A binder to this site on amicyanin has to cover exposed aliphatic side chains on a set of β-strands while also accommodating the polar and charged groups around them. Burying the former is generally favorable, but the latter are costly to strip of water unless they find new partners.

The target sequence is: MRLISRRTMLAILAGMSFAPAVAARADTQLHVIEIDKMKFGAAPAEIHVGDTIVWKNIDLVKHTATARDGSFDIDLPRKSQDSMIVKTPGTVEVYCRYHPGMIMTLVVTA

The starting nanobody is: EVQLVESGGGLVQPGGSLTLSCAASGSISSIYIMAWYRQAPGKKRELVAGIFDDGFKVYADSVKGRFTISRDNAKNSVYLQMNSLRAEDTAVYYCAVRLSENTHDFHWGQGTLVTVSS

Co-folded model of the target and the binder:
């Protein structure tokens, strides 16, 4: 007669609440997007809801910053600027109504 | 380096007014953007108003029509006229400057407390 002793303890380890919560960004950001030589400047790497975008037309002709989804449409006479507050997360295509080939993409996170 | 000194904070009743001032000093050849941010307890620091070197101004939606930003380039100073103050304007207000178009970083002041309370 042989006895096999087994000690089986199931311990449920509560995982460390290791939240590398990328802490929500501490500050709202102010972004400047220049328009020159019939082109939008580079999209900011990180845009969050609540951030401000200043569209600065340093070109010699009028432009617009117009969202394809209709969320904004900003007129920009030559050598002018205007601003907007970003309100909607997602990816938005921006184009100029006067120059169909002028296109950029903004990626907005919450 | 660059130092920013805010002043003008205090306790004020709802509907009241305050003027905030900030002077920038140190090794400064020019200042591209001067701005005011604010932070209420438990909230992220948010842009209140900014003014560019050419005089272009931006405002948060919550302060448009009540606050006016201005700058004096000879004194490297920025001002915030706050009118029609509300309880939700209670915060620490920070002066911030961005020295050139080619940088994204702001230099920050230590803050001045504005309390709007009966």
């Amino acid at each position: 007669m042989r006895l096999i002793s087994r000690r089986t303890m199931l311990a449920i380890l509560a995982g460390m609440s290791f939240a590398p919560a990328v802490a929500a960004r501490a500050d709202t950001q102010l972004h400047v997007i220049e328009i020159d030589k019939m082109k939008f400047g580079a999209a900011p790497a990180e845009i969050h809801v609540g951030d401000t975008i200043v569209w600065k037309n340093i070109d010699l002709v009028k432009h617009t910053a117009t969202a394809r989804d209709g969320s904004f449409d900003i007129d920009l006479p030559r050598k002018s600027q205007d601003s907007m507050i970003v309100k909607t997360p997602g990816t938005v295509e921006v184009y100029c109504r006067y120059h169909p080939g002028m296109i950029m993409t903004l990626v907005v996170t919450a | 380096e660059v130092q920013l000194v805010e002043s003008g904070g205090g306790l004020v009743q709802p509907g009241g007014s305050l003027t905030l001032s900030c002077a920038a000093s140190g090794s400064i050849s020019s200042i591209y953007i001067m701005a005011w941010y604010r932070q209420a307890p438990g909230k992220k620091r948010e842009l209140v108003a900014g003014i560019f070197d050419d005089g272009f101004k931006v405002y948060a939606d919550s302060v448009k029509g009540r606050f006016t930003i201005s700058r004096d380039n000879a004194k490297n100073s920025v001002y915030l006229q706050m009118n029609s103050l509300r309880a939700e304007d209670t915060a620490v207000y920070y002066c911030a400057v961005r020295l050139s178009e080619n940088t994204h970083d702001f230099h920050w002041g230590q803050g001045t407390l504005v309390t709007v309370s009966s």

All structures here are computed rather than measured, as is every verdict on whether an edit helps, harms or makes no difference. Numbering is sequential along each chain and follows no antibody scheme. Each step edits the binder and is compared with the parent sequence, the best-ranked design up to that point.

In the starting model, the binder's CDR1 and CDR2 loops rest on the strands. Its framework residues Lys44, Arg45 and Leu47 meet the target loop from Ala26 to Thr28.

## Step 1: Position 56

Phe56 to Leu, in CDR2, is predicted to weaken binding greatly. The parent's ring lies against target Val54, Gln81 and Asp82, whereas the variant cannot be placed reliably. Leucine is also hydrophobic, so the size or flat shape of the ring probably matters.

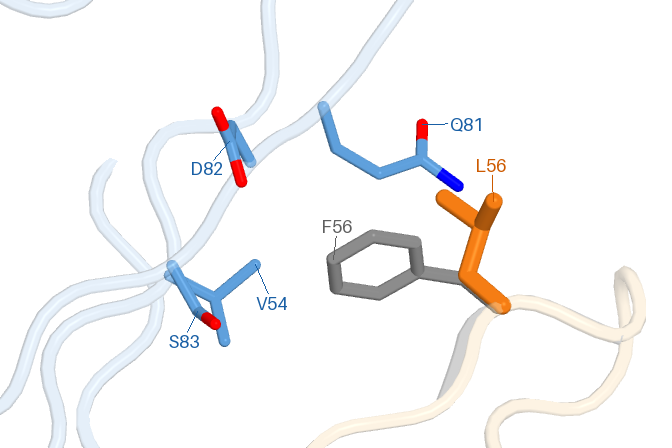
Phe56 to Leu, overlaid on the parent pose, with the old side chain gray, the new one orange, and target Val54, Gln81, Asp82 and Ser83 blue. Here and below, any dashes link polar atoms that lie close in one sampled model; some don't hold up in repeat predictions, and the text doesn't count them.

## Step 2: Positions 32 and 52

Tyr32 to Gln (CDR1) with Phe52 to Tyr (CDR2) has a strongly negative predicted effect. Phe52 covers target Val32 and Val54, while Tyr32 only grazes target Val32 and Lys56. No dependable complex emerges. A hydroxyl may be unwelcome among the valines, but either edit could be responsible.

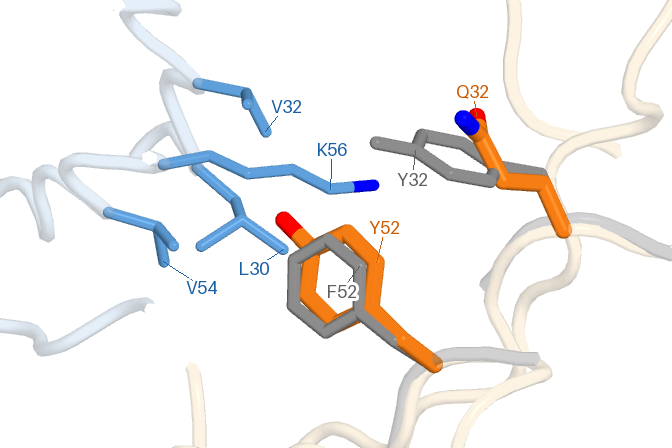
Phe52 to Tyr and Tyr32 to Gln on the parent pose, near target Leu30, Val32, Val54 and Lys56.

## Step 3: Positions 52 and 98

Phe52 to Ser with Arg98 to Lys (CDR3) is predicted to weaken binding sharply, leaving the binder's position uncertain. Serine is probably too small and polar to cover the target valines. Arg98 only brushes target Leu30 and Val32, though its replacement may contribute.

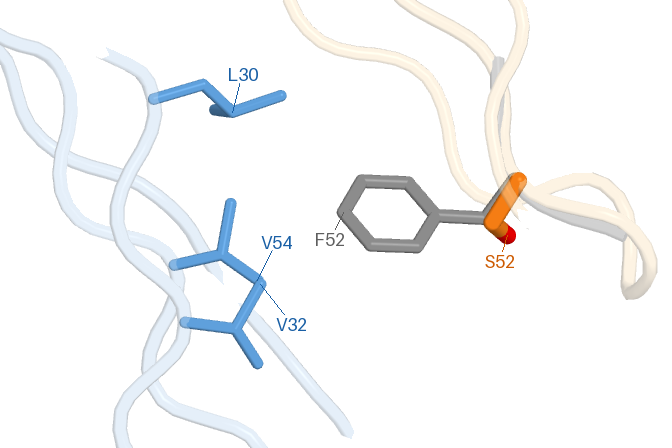
Phe52 to Ser on the parent pose, near target Leu30, Val32 and Val54.

## Step 4: Positions 52 and 98

For Phe52 to Pro with Arg98 to Met, the predicted effect is strongly negative, and the model settles on no clear arrangement. Proline removes the ring from the target valines and may distort the CDR2 backbone, while methionine removes a charge near target Leu30.

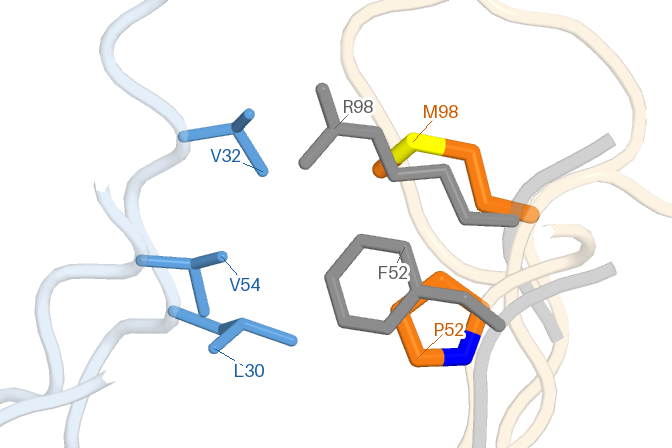
Phe52 to Pro and Arg98 to Met on the parent pose, near target Leu30, Val32 and Val54.

## Step 5: Positions 33 and 56

Ile33 to Gly (CDR1) with Phe56 to Tyr is predicted to weaken binding greatly. Glycine gives up the side chain that rests on target Leu30, and tyrosine adds a hydroxyl to a closely packed ring. Both are plausible costs, but the variant's contacts cannot be assigned.

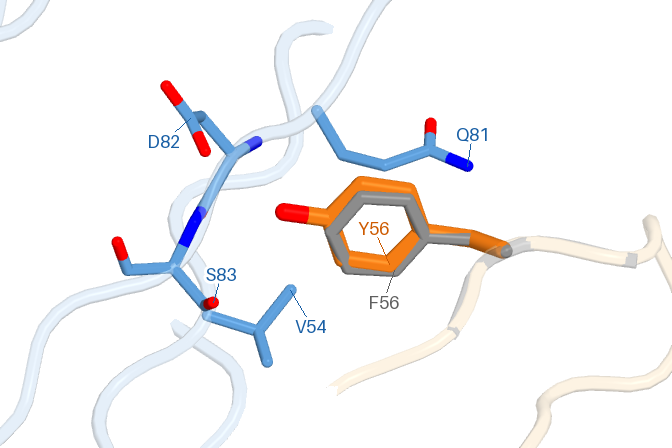
Phe56 to Tyr on the parent pose, near target Val54 and Gln81 through Ser83.

## Step 6: Positions 52 and 56

Phe52 to Arg with Phe56 to Tyr has a large negative predicted effect and yields no trustworthy placement. Both rings that meet target Val54 change at once, and arginine would bring a charge onto a nonpolar surface poorly able to compensate for it.

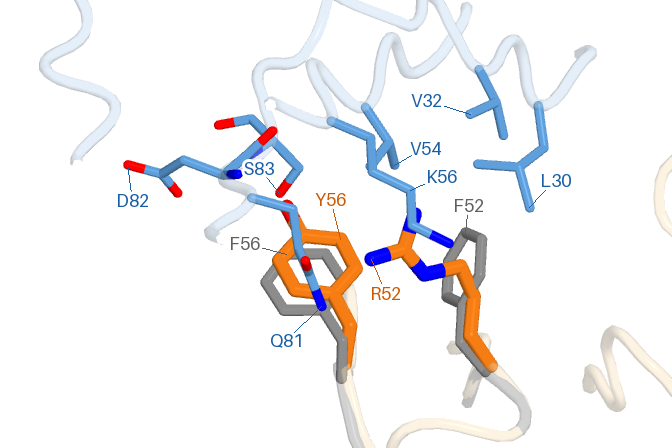
Phe52 to Arg and Phe56 to Tyr on the parent pose, near target residues including Val32, Val54 and Gln81.

## Step 7: Positions 56 and 106

Phe56 to Leu with Phe106 to Tyr (CDR3) is predicted to weaken binding severely, and the complex is ill-defined. The leucine edit does as much alone in step 1, so little can be learned about position 106, where the parent's ring skims target Leu30.

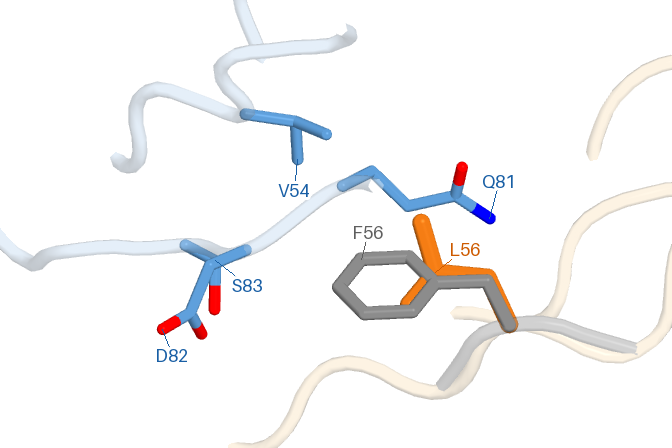
Phe56 to Leu on the parent pose, near target Val54 and Gln81 through Ser83.

## Step 8: Positions 54 and 106

Asp54 to Asn (CDR2) with Phe106 to Trp is predicted to strengthen binding, and both edits enter the parent sequence. The aspartate's hydrogen bond to target Gln81 gives way to a glancing contact, and tryptophan, like phenylalanine, only skims target Leu30. These contacts do not explain the gain, although the larger ring may shield that leucine better.

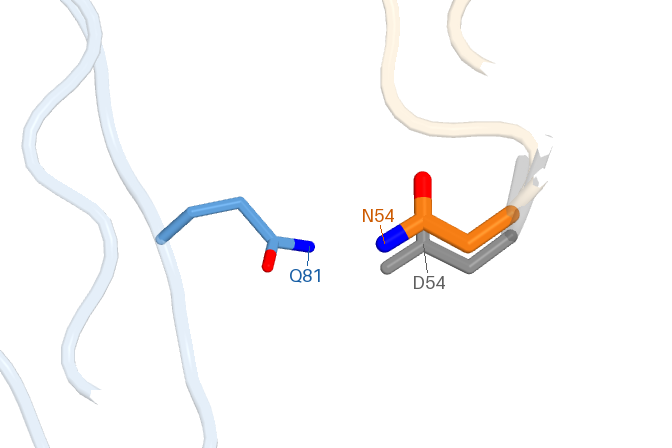
Asp54 to Asn beside target Gln81.

## Step 9: Positions 56 and 106

The predicted effect of Phe56 to Glu with Trp106 to Ile is strongly negative, with no reliable binding geometry. The parent's Phe56 now also reaches target Ser83. Glutamate would forfeit the ring's packing and put a negative charge near target Asp82, while isoleucine removes the ring beside target Leu30.

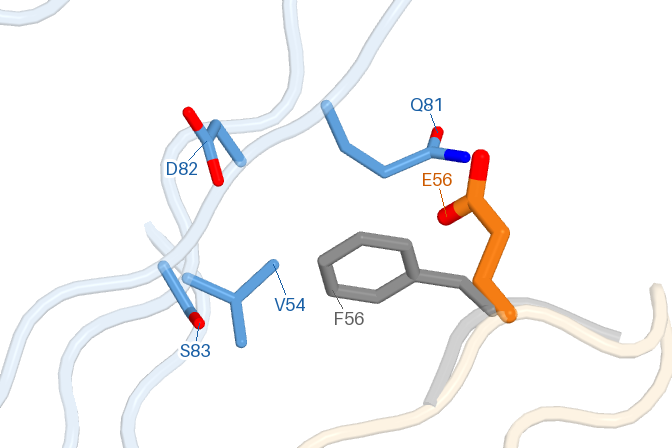
Phe56 to Glu on the parent pose, near target Val54 and Gln81 through Ser83.

## Step 10: Positions 52 and 56

Phe52 to Tyr with Phe56 to Ser is predicted to weaken binding greatly. The parent's Phe52 spans target Leu30, Val32 and Val54. Adding a hydroxyl there while removing the neighboring ring probably disrupts the nonpolar center, and the binder's orientation is left unresolved.

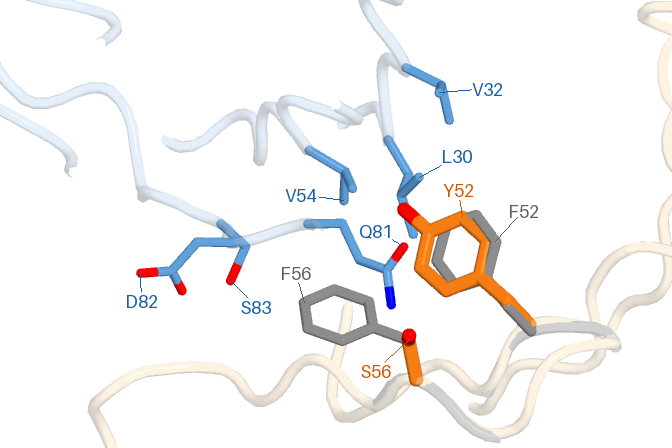
Phe52 to Tyr and Phe56 to Ser on the parent pose, near target residues including Leu30, Val32, Val54 and Gln81.

## Step 11: Positions 56 and 58

Phe56 to Tyr with Val58 to Lys, both in CDR2, has a strongly negative predicted effect and gives no credible complex. Val58 sits against target Thr52, where a long, charged side chain may fit poorly. Every Tyr56 variant so far fares badly, though each carries a second edit.

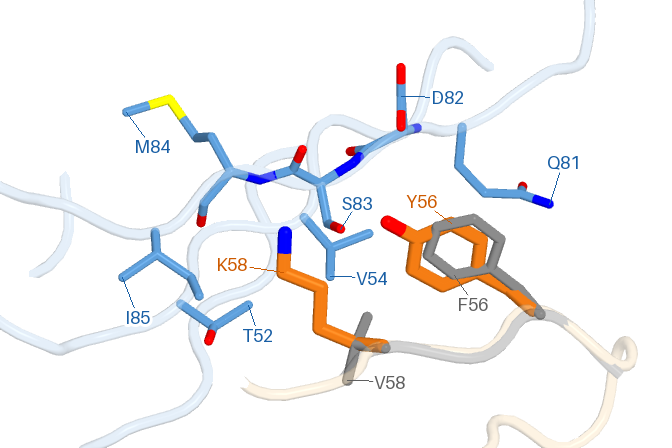
Phe56 to Tyr and Val58 to Lys on the parent pose, near target Thr52, Val54 and Gln81 through Ile85.

## Step 12: Position 104

His104 to Thr, in CDR3, is predicted to strengthen binding and is carried forward. Neither residue keeps a consistent contact with the target, so the interface offers no explanation. An influence on the loop's conformation is possible.

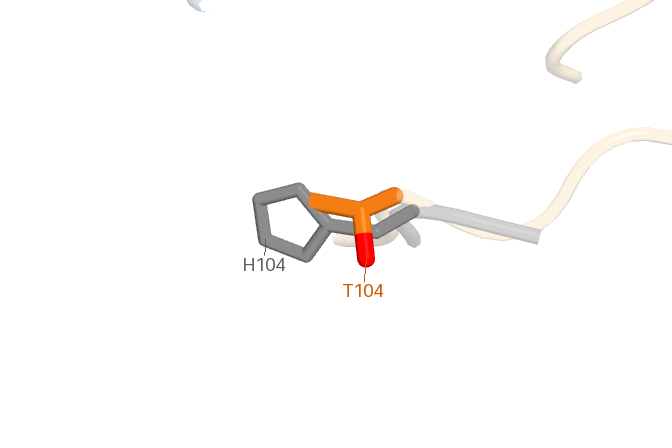
His104 to Thr, with no target residue near enough to draw.

## Step 13: Positions 57 and 101

For Lys57 to Thr (CDR2) with Glu101 to Ser (CDR3), the predicted effect is positive, and both join the parent sequence. Glu101 lies near target Glu34, so neutral serine plausibly relieves repulsion without forming a lasting contact. Position 57 does not steadily engage the target before or after, but its share cannot be separated.

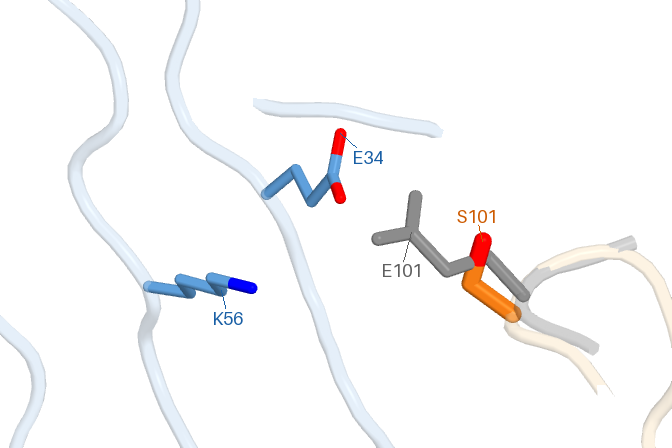
Glu101 to Ser near target Glu34 and Lys56.

## Step 14: Position 54

Asn54 to His is predicted to weaken binding. Histidine both hydrogen-bonds to target Gln81 and lies against it, where asparagine only brushes it. The added contact does not account for the loss, which may reflect the cost of fitting and desolvating a larger side chain.

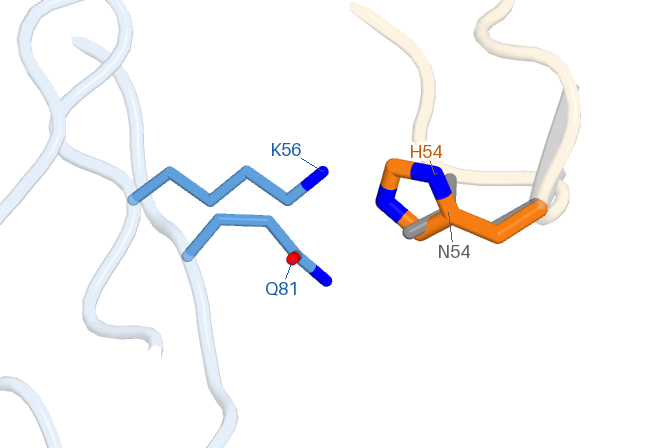
Asn54 to His near target Lys56 and Gln81.

## Step 15: Positions 32 and 59

Tyr32 to Phe with Tyr59 to Lys (CDR2) has a negative predicted effect. Position 32 still grazes target Val32 and Lys56, and position 59 still grazes target Ile85. Elsewhere, binder Lys44 loses its packing against target Ala26, suggesting an indirect cost that cannot be assigned to either edit.

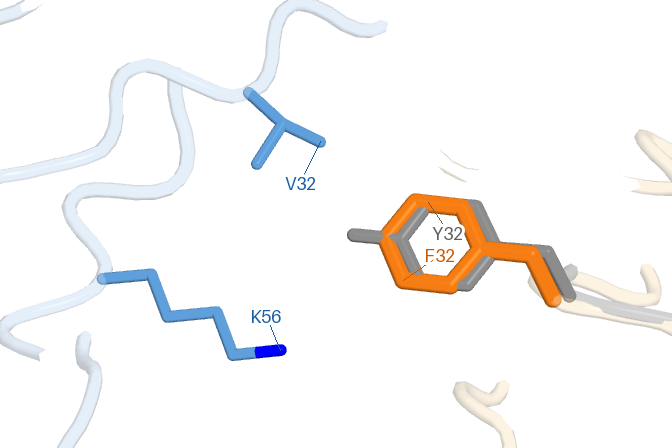
Tyr32 to Phe near target Val32 and Lys56.

## Step 16: Positions 56 and 106

Phe56 to His with Trp106 to Phe is predicted to weaken binding greatly. Of the original ring's partners, histidine keeps only target Gln81. Trp106, which by now packs against target Leu30, gives way to a ring with no stable contact.

The binder also shifts. Its Tyr37, Phe52 and Val58 lose contacts with target Thr28, Leu30 and Thr52, respectively, while its Arg45 gains a backbone hydrogen bond to target Thr28 and its Leu47 meets target Thr52. Aromatic character alone appears insufficient to preserve the fit.

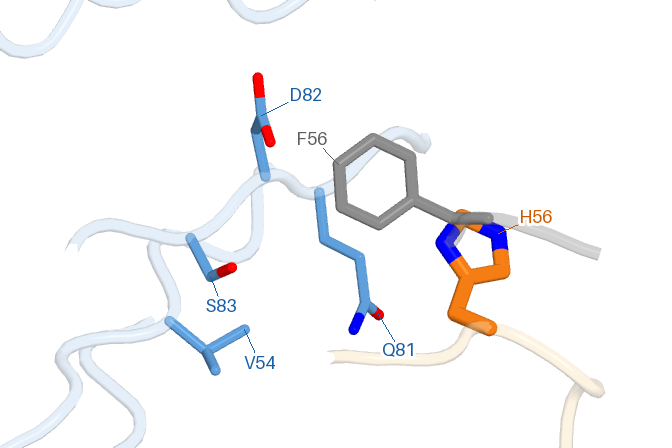
Phe56 to His near target Val54 and Gln81 through Ser83.

## Step 17: Positions 54 and 59

The predicted effect of Asn54 to Phe with Tyr59 to Arg is strongly negative. The new ring lies against target Lys56 and Gln81, and arginine keeps the faint contact with target Ile85. Binder Val58 gains target Leu30, but binder Lys44 loses target Ala26, as in step 15, which also replaces Tyr59. Either bulk at position 54 or the new positive charge could be the cause.

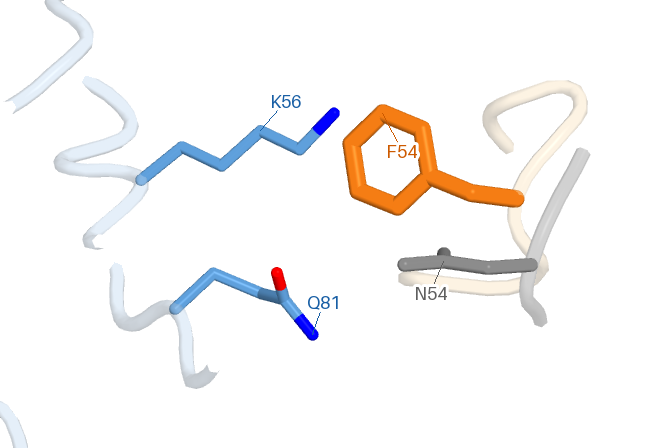
Asn54 to Phe near target Lys56 and Gln81.

## Step 18: Position 54

Asn54 to Asp is predicted to leave binding essentially unchanged, and the parent sequence keeps asparagine. The hydrogen bond to target Gln81 returns without evident benefit. This points to Trp106 as the likelier source of the gain in step 8, although the surrounding sequence now differs.

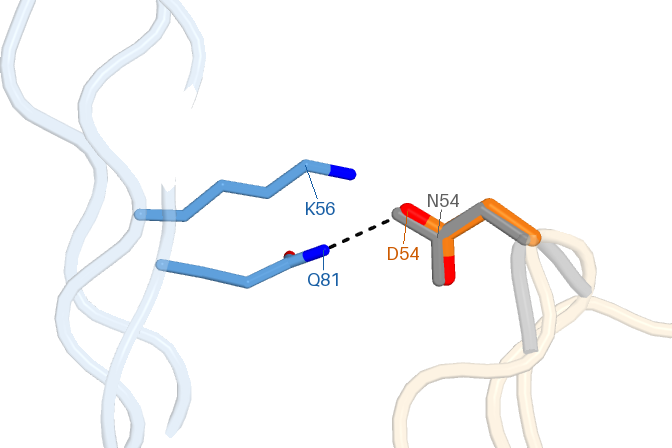
Asn54 to Asp near target Lys56 and Gln81.

## Step 19: Positions 32 and 56

Tyr32 to Thr with Phe56 to Leu is predicted to weaken binding sharply, and the variant finds no well-defined position. Tyr32 has only marginal contacts, and step 1 suggests that losing the ring against target Val54 and Gln81 through Ser83 is explanation enough.

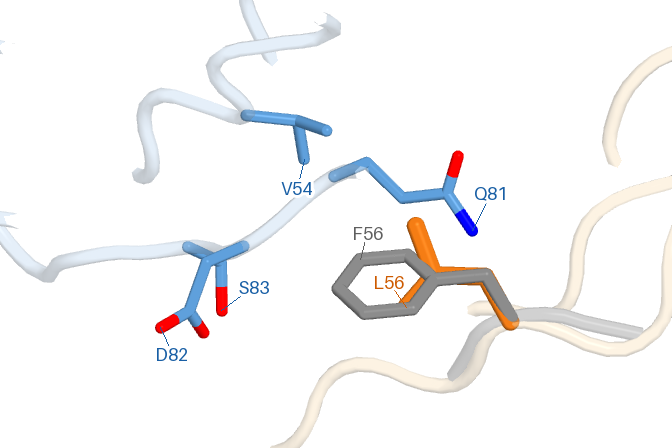
Phe56 to Leu on the parent pose, near target Val54 and Gln81 through Ser83.

## What the predictions favor

The best-ranked design comes from step 13 and is predicted to bind far more strongly than the start. It carries Asp54 to Asn, Lys57 to Thr, Glu101 to Ser, His104 to Thr and Phe106 to Trp, and its interface is modelled with confidence.

Its sequence is: EVQLVESGGGLVQPGGSLTLSCAASGSISSIYIMAWYRQAPGKKRELVAGIFDNGFTVYADSVKGRFTISRDNAKNSVYLQMNSLRAEDTAVYYCAVRLSSNTTDWHWGQGTLVTVSS

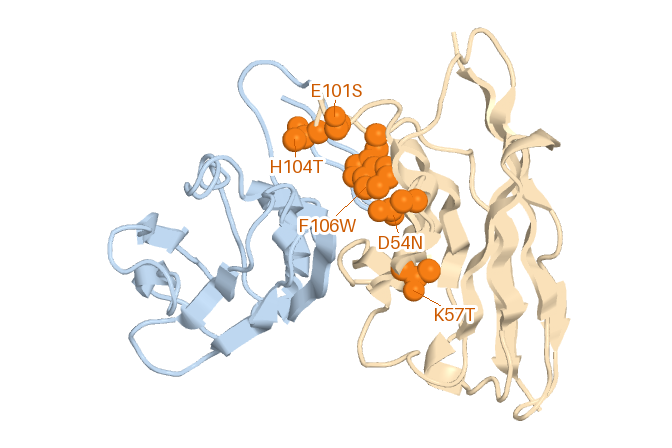
The final complex, with the target pale blue, the binder pale orange and side chains that differ from the start as orange spheres.

The predictions favor phenylalanine at binder position 52, over target Leu30, Val32 and Val54, and at position 56, against target Val54 and Gln81 through Ser83. Every variant replacing either ring ranks far lower, although only Phe56 is edited alone. The binder's hydrophobic Ile33, Leu47 and Trp106 surround target Leu30, whose backbone hydrogen-bonds to binder Arg98, and binder Val58 covers target Thr52.

The framework supplies polar contacts that no step tests. Its Tyr37, Arg45 and Leu47 hydrogen-bond to target Thr28, and its Arg45 and Asp61 form salt bridges with target Asp27 and Lys87, respectively.

At the binder's periphery, the predictions favor asparagine or aspartate at 54, threonine at 104 and, as a pair, threonine at 57 and serine at 101. They argue most strongly against disturbing the two central phenylalanines, and more tentatively against a ring at 54, a positive charge at 59 or an acidic side chain near target Glu34.